# Fitting an antibody to a RelE-family toxin

A phenylalanine is the only aromatic residue in the site considered here, a patch of helix, strand and loop where aliphatic side chains lie among lysines and glutamates. The target is a RelE-family toxin from a Campylobacterales toxin-antitoxin system, and the binder is an antibody Fv.

Target sequence: MSYEVNVVDEFKKDVKKLFKKYKSIKGDILELIEVLEEDYSVGIHLGNDLYKIRVKNSDVGGKSGGYRVIYYTKLSNNSVYLLTIYSKTQKENIDVKILQPIIDKLNKVVDGEG

Starting Fv: VH: QVQLVQSGAEVKKPGSSVKVSCKASGGNISTDPISWVRQAPGQGLEWMGGIIPLFDETNYAQKFQGRVTITADESTSTAYMELSSLRSEDTAVYYCARERVTKGFNIRMAVWGQGTMVTVSS VL: QSVLTQPPSVSGAPGQRVTISCTGGNSNIGADNAVHWYQQLPGAAPKLLIYGNDKRASGVPDRFSGSQSGTSASLAITGLQADDEADYYCQSNLLYKLILFFGGGTQLTVL

Predicted structure:
């Protein structure tokens, strides 16, 4: 099954920040997009249609340097939305409740179009 | 089905510039890398450069560094290639192509525009 | 910098098998670098034929096949038909970079 992978503005801002330090992040994200286009469920389900996935950081050796991506699934539209990305060395955990305004805004736009 | 539709043919004088558009339909230009490839009459394909709108990043082939500018407008799903200081040897068909990344950074051009003929003559 | 090398032309009779080679270096063809193949019919835009060394694009007949060994790749066409007369290009990228290279192209003539 094929899914449309989209990004939100917050994700783009996060990528621009990380790119200052990690020049290979763009290739790492493009690989993730291809994976999620085939199977949205490869990440860890967090509830409320949210998932978290570990993404390799090609600029950092070892297991401790990867990225974390949180994405939202809207299966009625066969769509995946990348919400935020962060480096494990910057944050241990993120409170997914801070993402709710992003999800609410996204759903108003998508549902208003449908 | 993603489609790429390019602007029409152009005739230009040496020393001028040309800007070719490439509109994507049926897809999301923000996450799709777009390449530009040219082909002079009777010659092979030549990669000029590309843009990744998600990252606001462009990459250019060294041959075109300083003469080519590639941009994208995400609101209209349109990429642009501008080539400056045109010469007669820039006469070519210019293609845009949507790149797909497979495992291990293997990049292929899955969808091509119809091509735009640019003729540079004095 | 590495260049992808193809023979300038090949020919074959209808029903025969032909192969087209693509030779590069360690930075653009190898275990971690796939080769992609394009067919360009006269007057048309190129179209993807083979990707990832050996996978056929949608709608491509199984008489087209690809392979890779060392720093070389090969496109094979069996059961050659008049409509196969076209230019064929190989393409790869630099490892970890979004910089692409085409081979010089191979003109296939069907006699």
């Amino acid at each position: 099954m094929s899914y449309e992978v989209n990004v939100v503005d917050e994700f783009k801002k996060d990528v621009k920040k990380l790119f200052k330090k990690y020049k290979s992040i763009k290739g790492d994200i493009l690989e993730l997009i291809e994976v999620l286009e085939e199977d949205y469920s490869v990440g860890i389900h967090l509830g409320n249609d949210l998932y978290k996935i570990r993404v390799k950081n090609s600029d950092v050796g070892g297991k401790s340097g990867g990225y974390r991506v949180i994405y939202y699934t809207k299966l009625s539209n066969n769509s995946v939305y990348l919400l935020t990305i962060y480096s494990k060395t910057q944050k241990e955990n993120i409170d997914v409740k801070i993402l709710q305004p992003i999800i609410d805004k996204l759903n108003k736009v998508v549902d208003g179009e449908g | 089905q993603v489609q790429l539709v390019q602007s029409g043919a152009e005739v230009k004088k040496p020393g001028s510039s040309v800007k070719v558009s490439c509109k994507a339909s049926g897809g999301n230009i923000s996450t799709d890398p777009i390449s530009w490839v040219r082909q002079a009459p009777g010659q092979g394909l030549e990669w000029m450069g590309g843009i990744i709108p998600l990252f606001d990043e462009t990459n250019y082939a060294q041959k075109f560094q300083g003469r080519v500018t590639i941009t994208a407008d995400e609101s209209t799903s349109t990429a642009y290639m501008e080539l400056s200081s045109l010469r007669s040897e820039d006469t070519a068909v210019y293609y845009c192509a949507r790149e797909r990344v497979t495992k291990g950074f293997n990049i292929r051009m899955a969808v091509w525009g119809q091509g735009t003929m640019v003729t540079v003559s004095s | 910098q590495s260049v992808l090398t193809q023979p300038p032309s090949v020919s074959g009779a209808p029903g025969q098998r032909v192969t087209i080679s693509c030779t590069g270096g360690n930075s653009n063809i190898g275990a971690d670098n796939a080769v992609h193949w394009y067919q360009q019919l006269p007057g048309a835009a190129p179209k993807l034929l083979i990707y990832g060394n050996d996978k056929r694009a949608s709608g491509v007949p199984d008489r087209f096949s690809g392979s890779q060994s060392g720093t070389s790749a090969s496109l094979a066409i069996t059961g050659l038909q008049a409509d196969d007369e076209a230019d064929y290009y190989c393409q790869s990228n630099l490892l970890y970079k979004l910089i692409l290279f085409f081979g010089g192209g191979t003109q296939l003539t069907v006699l």

Every structure and outcome below is a computer model's prediction about the interface, with nothing measured. H: and L: mark the antibody's heavy and light chains, and unprefixed residues belong to the target. Numbering runs sequentially along each chain. Each candidate is made from the parent, the best design so far, and compared with it.

## 1. H:E57R/T102R

What happens when arginines enter both CDR-H2 and CDR-H3? The candidate scores below the parent, which stays.

In the parent, H:E57 forms a salt bridge with K26, while H:T102 only grazes E31 and E34. The candidate cannot be placed reliably, so its contacts are unknown. Putting a positive charge opposite K26 is a plausible cause, though neither swap is tested alone.

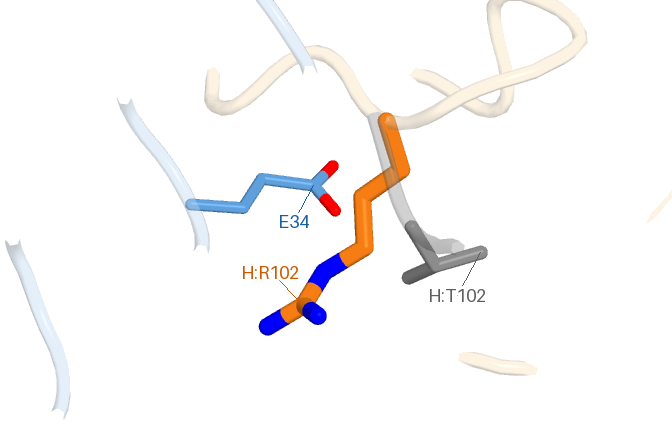
H:T102R near E34, with the old side chain in gray, the new one in orange and the target in blue. In every panel, a dashed line is a polar contact in that particular model; the discussion ignores those that don't recur across predictions.

## 2. H:L54I

Does it matter which leucine isomer sits in CDR-H2? Computed binding goes up, and this candidate becomes the parent.

Both side chains rest against V7, on a target strand, so the contacts do not explain the gain. Isoleucine branches closer to the backbone and may fit this hydrophobic surface better, but that is an inference.

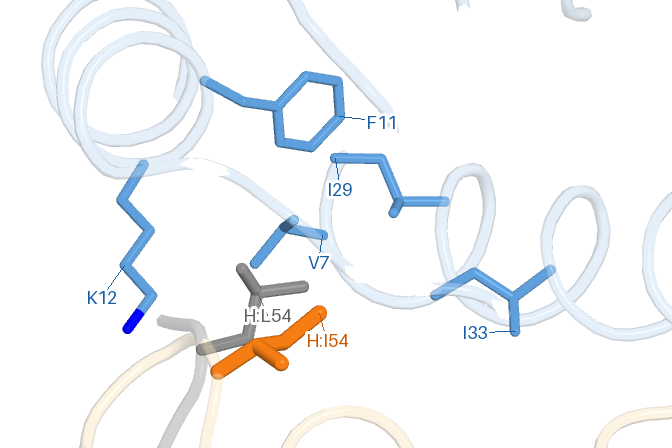
H:L54I with V7, F11, K12, I29 and I33.

## 3. H:K103S

How does a serine compare with this CDR-H3 lysine? The two designs score about level, and the parent is kept.

H:K103 just brushes E31, and serine is similarly marginal to E31 and K56. The lysine makes no salt bridge despite the nearby acid, which probably explains why removing it changes so little.

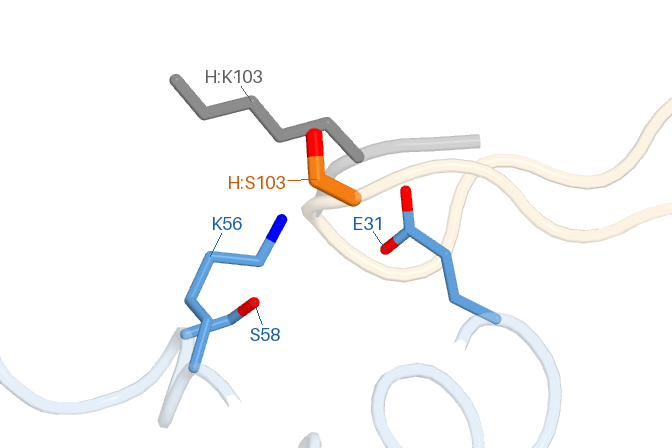
H:K103S with E31, K56 and S58, the old binder overlaid on the new pose.

## 4. H:F55I/R98K

What follows from a smaller hydrophobe in CDR-H2 and a different base in CDR-H3? The pair is predicted to destabilize the complex severely and is dropped.

The parent's H:F55 nestles among V15, K26, I29 and L30, all helical residues, and H:R98 pairs with E37. No dependable pose emerges for the candidate. Isoleucine lacks the ring's breadth and lysine offers fewer hydrogen-bonding options than arginine, so either could contribute.

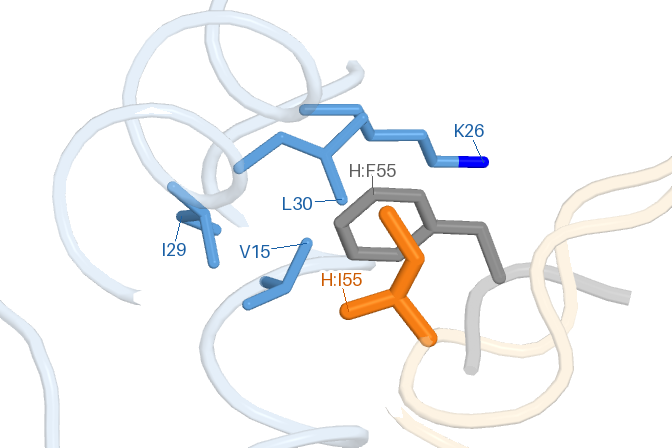
H:F55I with V15, K26, I29 and L30.

## 5. H:P33L/K103R/R108Y

How does the Fv respond to one swap in CDR-H1 and two in CDR-H3? It is expected to be a stronger binder, and all three carry forward.

H:R103 forms salt bridges with D28 and E31, lies against G27 and hydrogen-bonds to its backbone, well beyond what lysine or serine achieves. Meanwhile, H:P33L gives up contact with L30, H:R108Y gives up a salt bridge with E34, and H:T31 loses a hydrogen bond to the V5 backbone. An unfavorable approach of H:D32 to E37 also disappears. The new arginine is the likeliest source of the gain, although it is not isolated.

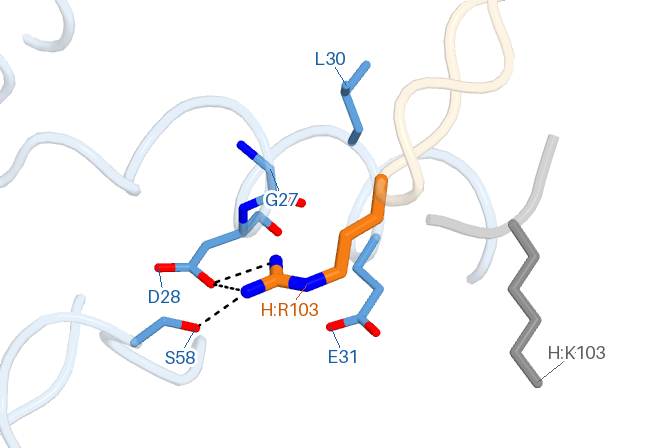
H:K103R with G27, D28, L30, E31 and S58, the old binder overlaid on the new pose.

## 6. H:G27Y/P53A/F55Y

What do two tyrosines and an alanine do across CDR-H1 and CDR-H2? Computed binding falls sharply, so the parent stands.

Beforehand, H:G27 skims E4, the H:P53 backbone hydrogen-bonds to K12, and H:F55 meets K26, I29 and L30. The candidate has no trustworthy pose. A hydroxyl on the ring may be hard to accommodate among nonpolar neighbors, but replacing glycine and proline could also reshape the loops.

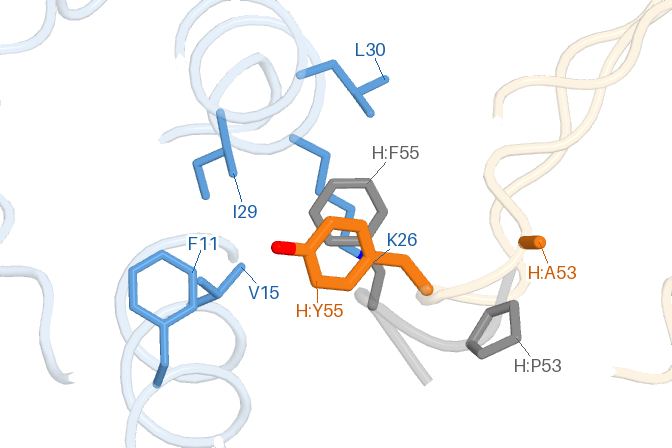
H:F55Y and H:P53A with F11, V15, K26, I29 and L30.

## 7. H:T31V/Y108R

What comes of a valine in CDR-H1 together with the original arginine at H:108? The candidate scores above the parent and replaces it.

Valine keeps threonine's contact with I33 while trading a hydroxyl for a methyl, which plausibly suits that nonpolar partner. Neither tyrosine nor arginine at H:108 holds a steady target contact in these poses. Elsewhere, H:N28 gains a hydrogen bond to the V5 backbone. The credit cannot be divided between the swaps.

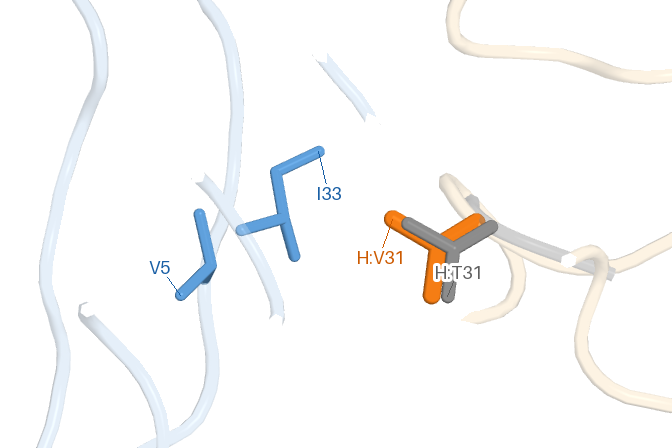
H:T31V with V5 and I33.

## 8. H:N28S/T102N/F105Y/M109E

How do one CDR-H1 swap and three CDR-H3 swaps fare together? They are predicted to stabilize the complex, giving a new parent.

H:N28 hydrogen-bonds to E4, N6 and the V5 backbone, whereas serine hardly reaches E4 and N6. H:102 stays peripheral to L30 and E34. H:Y105 settles against L30, where the parent's phenylalanine has no lasting contact. H:E109, replacing an unengaged methionine, comes close to the like charge of E37.

Elsewhere, H:V31 gains V7, H:I54 gains F11, and H:R98 forms a salt bridge with E4. H:D56 loses contact with K16, and H:R103 loses its hydrogen bond to G27. The added packing and salt bridge seem to outweigh the losses, but no single swap can claim the result.

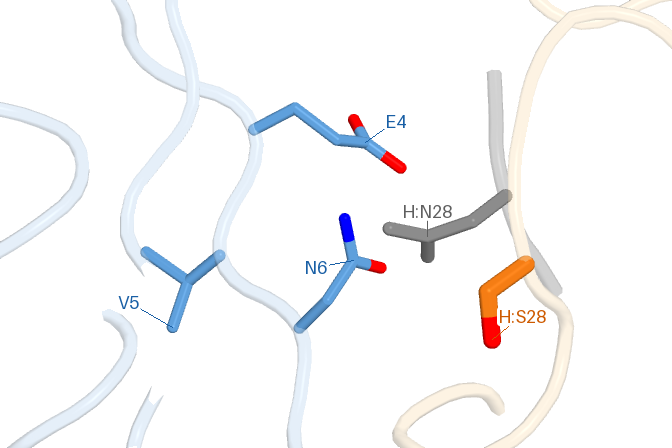
H:N28S with E4, V5 and N6.

## 9. H:V101F

What does an aromatic ring do in place of this CDR-H3 valine? The swap is expected to hurt and is not kept.

Both residues lean on L30, so the extra bulk finds no new partner, and H:F55 loses its contact with I29. The larger side chain may nudge the helix away from the neighboring ring.

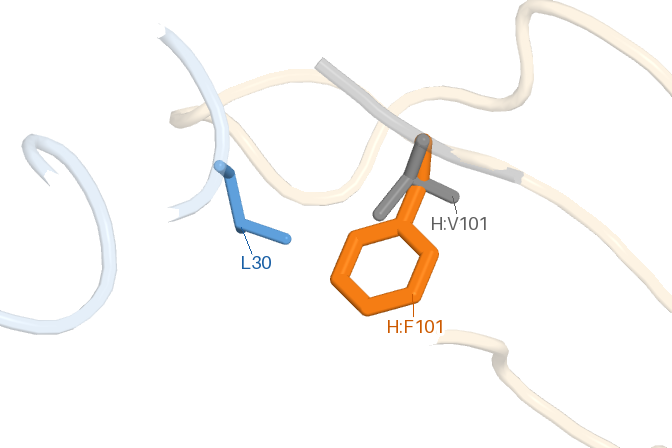
H:V101F beside L30.

## 10. H:S28P/F55W/R108S

What results from one swap in each heavy-chain CDR? This candidate scores far below the parent and is set aside.

Tryptophan reaches the same residues as H:F55, and H:P28 now presses on E4. However, serine forfeits the contact with E34 and the salt bridge with E37 that H:R108 makes in this parent. The links from H:V31 to V7, H:I54 to F11 and H:R98 to E4 also vanish. The larger ring may displace its neighbors, but the other swaps could equally be responsible.

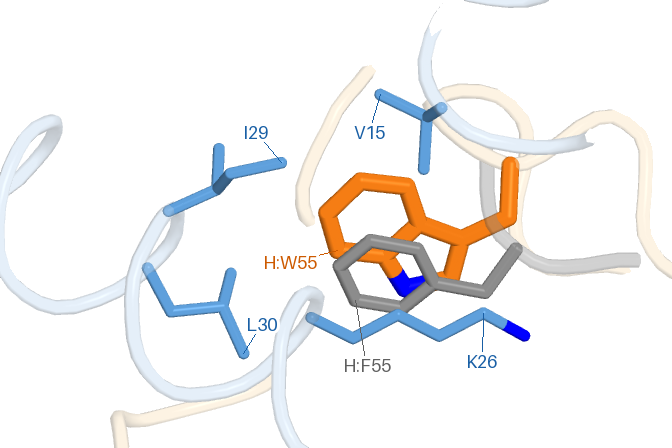
H:F55W with V15, K26, I29 and L30.

## 11. H:I54P

How does proline compare with isoleucine in CDR-H2? Computed binding goes down, leaving the parent in place.

Proline still meets V7 but misses F11. H:V31 slips from V7 to V5, H:F55 leaves V15, and the salt bridge from H:D56 to K12 breaks. H:S30 picks up N6 and a hydrogen bond to the V7 backbone, apparently too little to compensate. As with leucine, the result suggests that being nonpolar is not enough here and that shape matters.

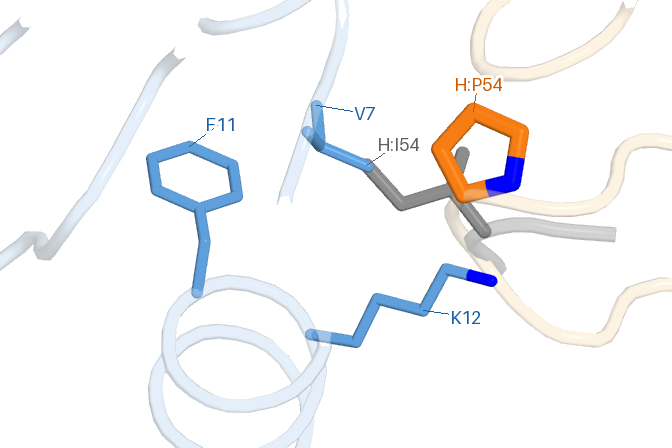
H:I54P with V7, F11 and K12.

## 12. H:V31S/I54L/F55Y/N102E

What is the effect of three more polar side chains plus a return to leucine at H:54? The candidate is expected to be a much weaker binder and is discarded.

The parent's H:V31, H:I54 and H:F55 together cover V7, F11, V15, K26, I29, L30 and I33. The candidate's pose is too uncertain to read. It reverses a favorable swap, brings hydroxyls to a hydrophobic surface and puts an acid near E34, any of which might matter.

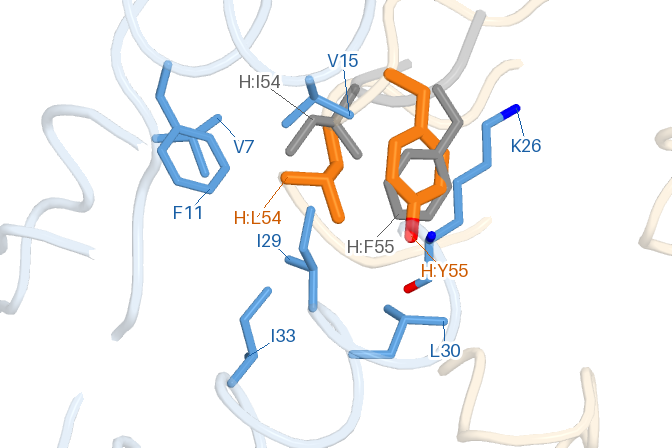
H:F55Y and H:I54L with V7, F11, V15, K26, I29, L30 and I33.

## 13. H:P53L

What changes when the CDR-H2 proline becomes leucine? Computed binding is essentially unchanged, and the parent remains.

The backbone hydrogen bond to K12 gives way to a glancing contact. H:I54 leaves F11, and the salt bridges from H:D56 to K12 and H:R98 to E4 are lost. In exchange, H:S28 hydrogen-bonds to E4, H:S30 does so to the V7 backbone, and H:V31 reaches V5. The gains along the strand appear to balance the losses.

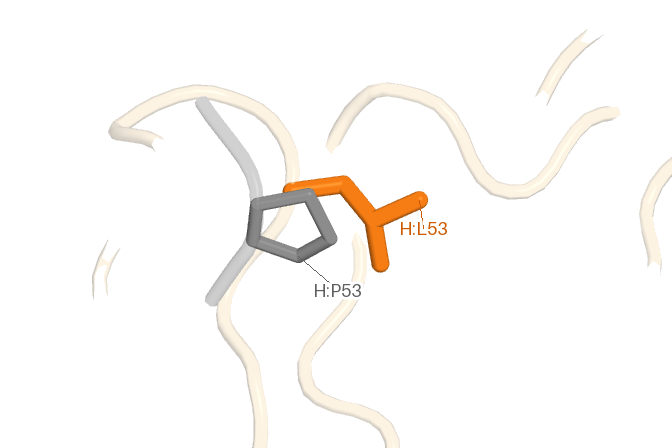
H:P53L, with no target residue close enough to be drawn.

## 14. H:S28L/V31A/F55V

How do three aliphatic replacements in CDR-H1 and CDR-H2 fare? They are expected to hurt badly, and none is retained.

H:L28 lies against N6, more closely engaged than serine. But alanine merely grazes V5 and I33, where valine holds V7 and I33, and H:V55 keeps only K26 of the ring's partners. H:D56 also loses K12, and H:Y105 loses L30. Shrinking two hydrophobic side chains probably leaves the center of the interface underfilled.

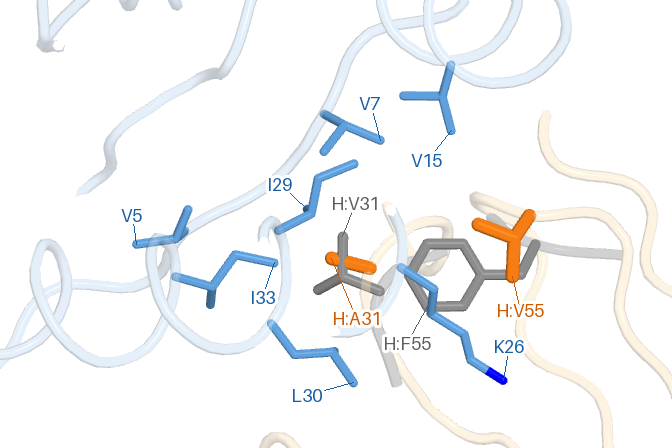
H:F55V and H:V31A with V5, V7, V15, K26, I29, L30 and I33.

## The resulting design

Candidate 8 is the best overall. It scores far above the start and has a confidently predicted interface. It carries H:N28S/T31V/P33L/L54I/T102N/K103R/F105Y/M109E, with the light chain unchanged.

Final Fv: VH: QVQLVQSGAEVKKPGSSVKVSCKASGGSISVDLISWVRQAPGQGLEWMGGIIPIFDETNYAQKFQGRVTITADESTSTAYMELSSLRSEDTAVYYCARERVNRGYNIREAVWGQGTMVTVSS VL: QSVLTQPPSVSGAPGQRVTISCTGGNSNIGADNAVHWYQQLPGAAPKLLIYGNDKRASGVPDRFSGSQSGTSASLAITGLQADDEADYYCQSNLLYKLILFFGGGTQLTVL

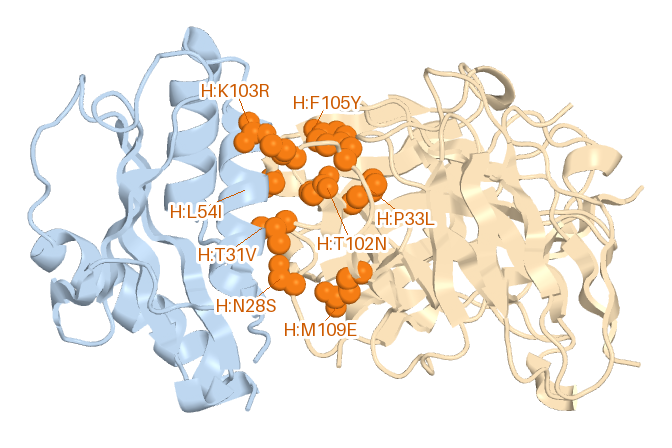
The final complex, with the target in pale blue, the binder in pale orange and side chains that differ from the start as orange spheres.

## What this target wants

The predictions favor a close-fitting hydrophobic center supplied by the heavy chain: valine at H:31 against V7 and I33, isoleucine at H:54 against V7 and F11, and phenylalanine at H:55 among V15, K26, I29 and L30. H:V101 and H:Y105 cover L30. Single swaps support the choices at H:54 and H:101. Every candidate replacing H:F55 scores far lower, though each also carries other swaps.

Around that center, the predictions favor complementary charges. H:D56 and the framework residue H:E74 pair with K12, and H:E57 pairs with K26. CDR-H3 arginines meet the acids: H:R98 with E4, H:R100 with E4 and E37, H:R103 with D28 and E31, and H:R108 with E37. H:53 tolerates leucine as well as proline.

The predictions argue against proline or leucine at H:54 and a bulky ring at H:101. On the weaker evidence of combined swaps, they also discourage replacing H:F55, shrinking H:V31 or placing a positive charge opposite K26.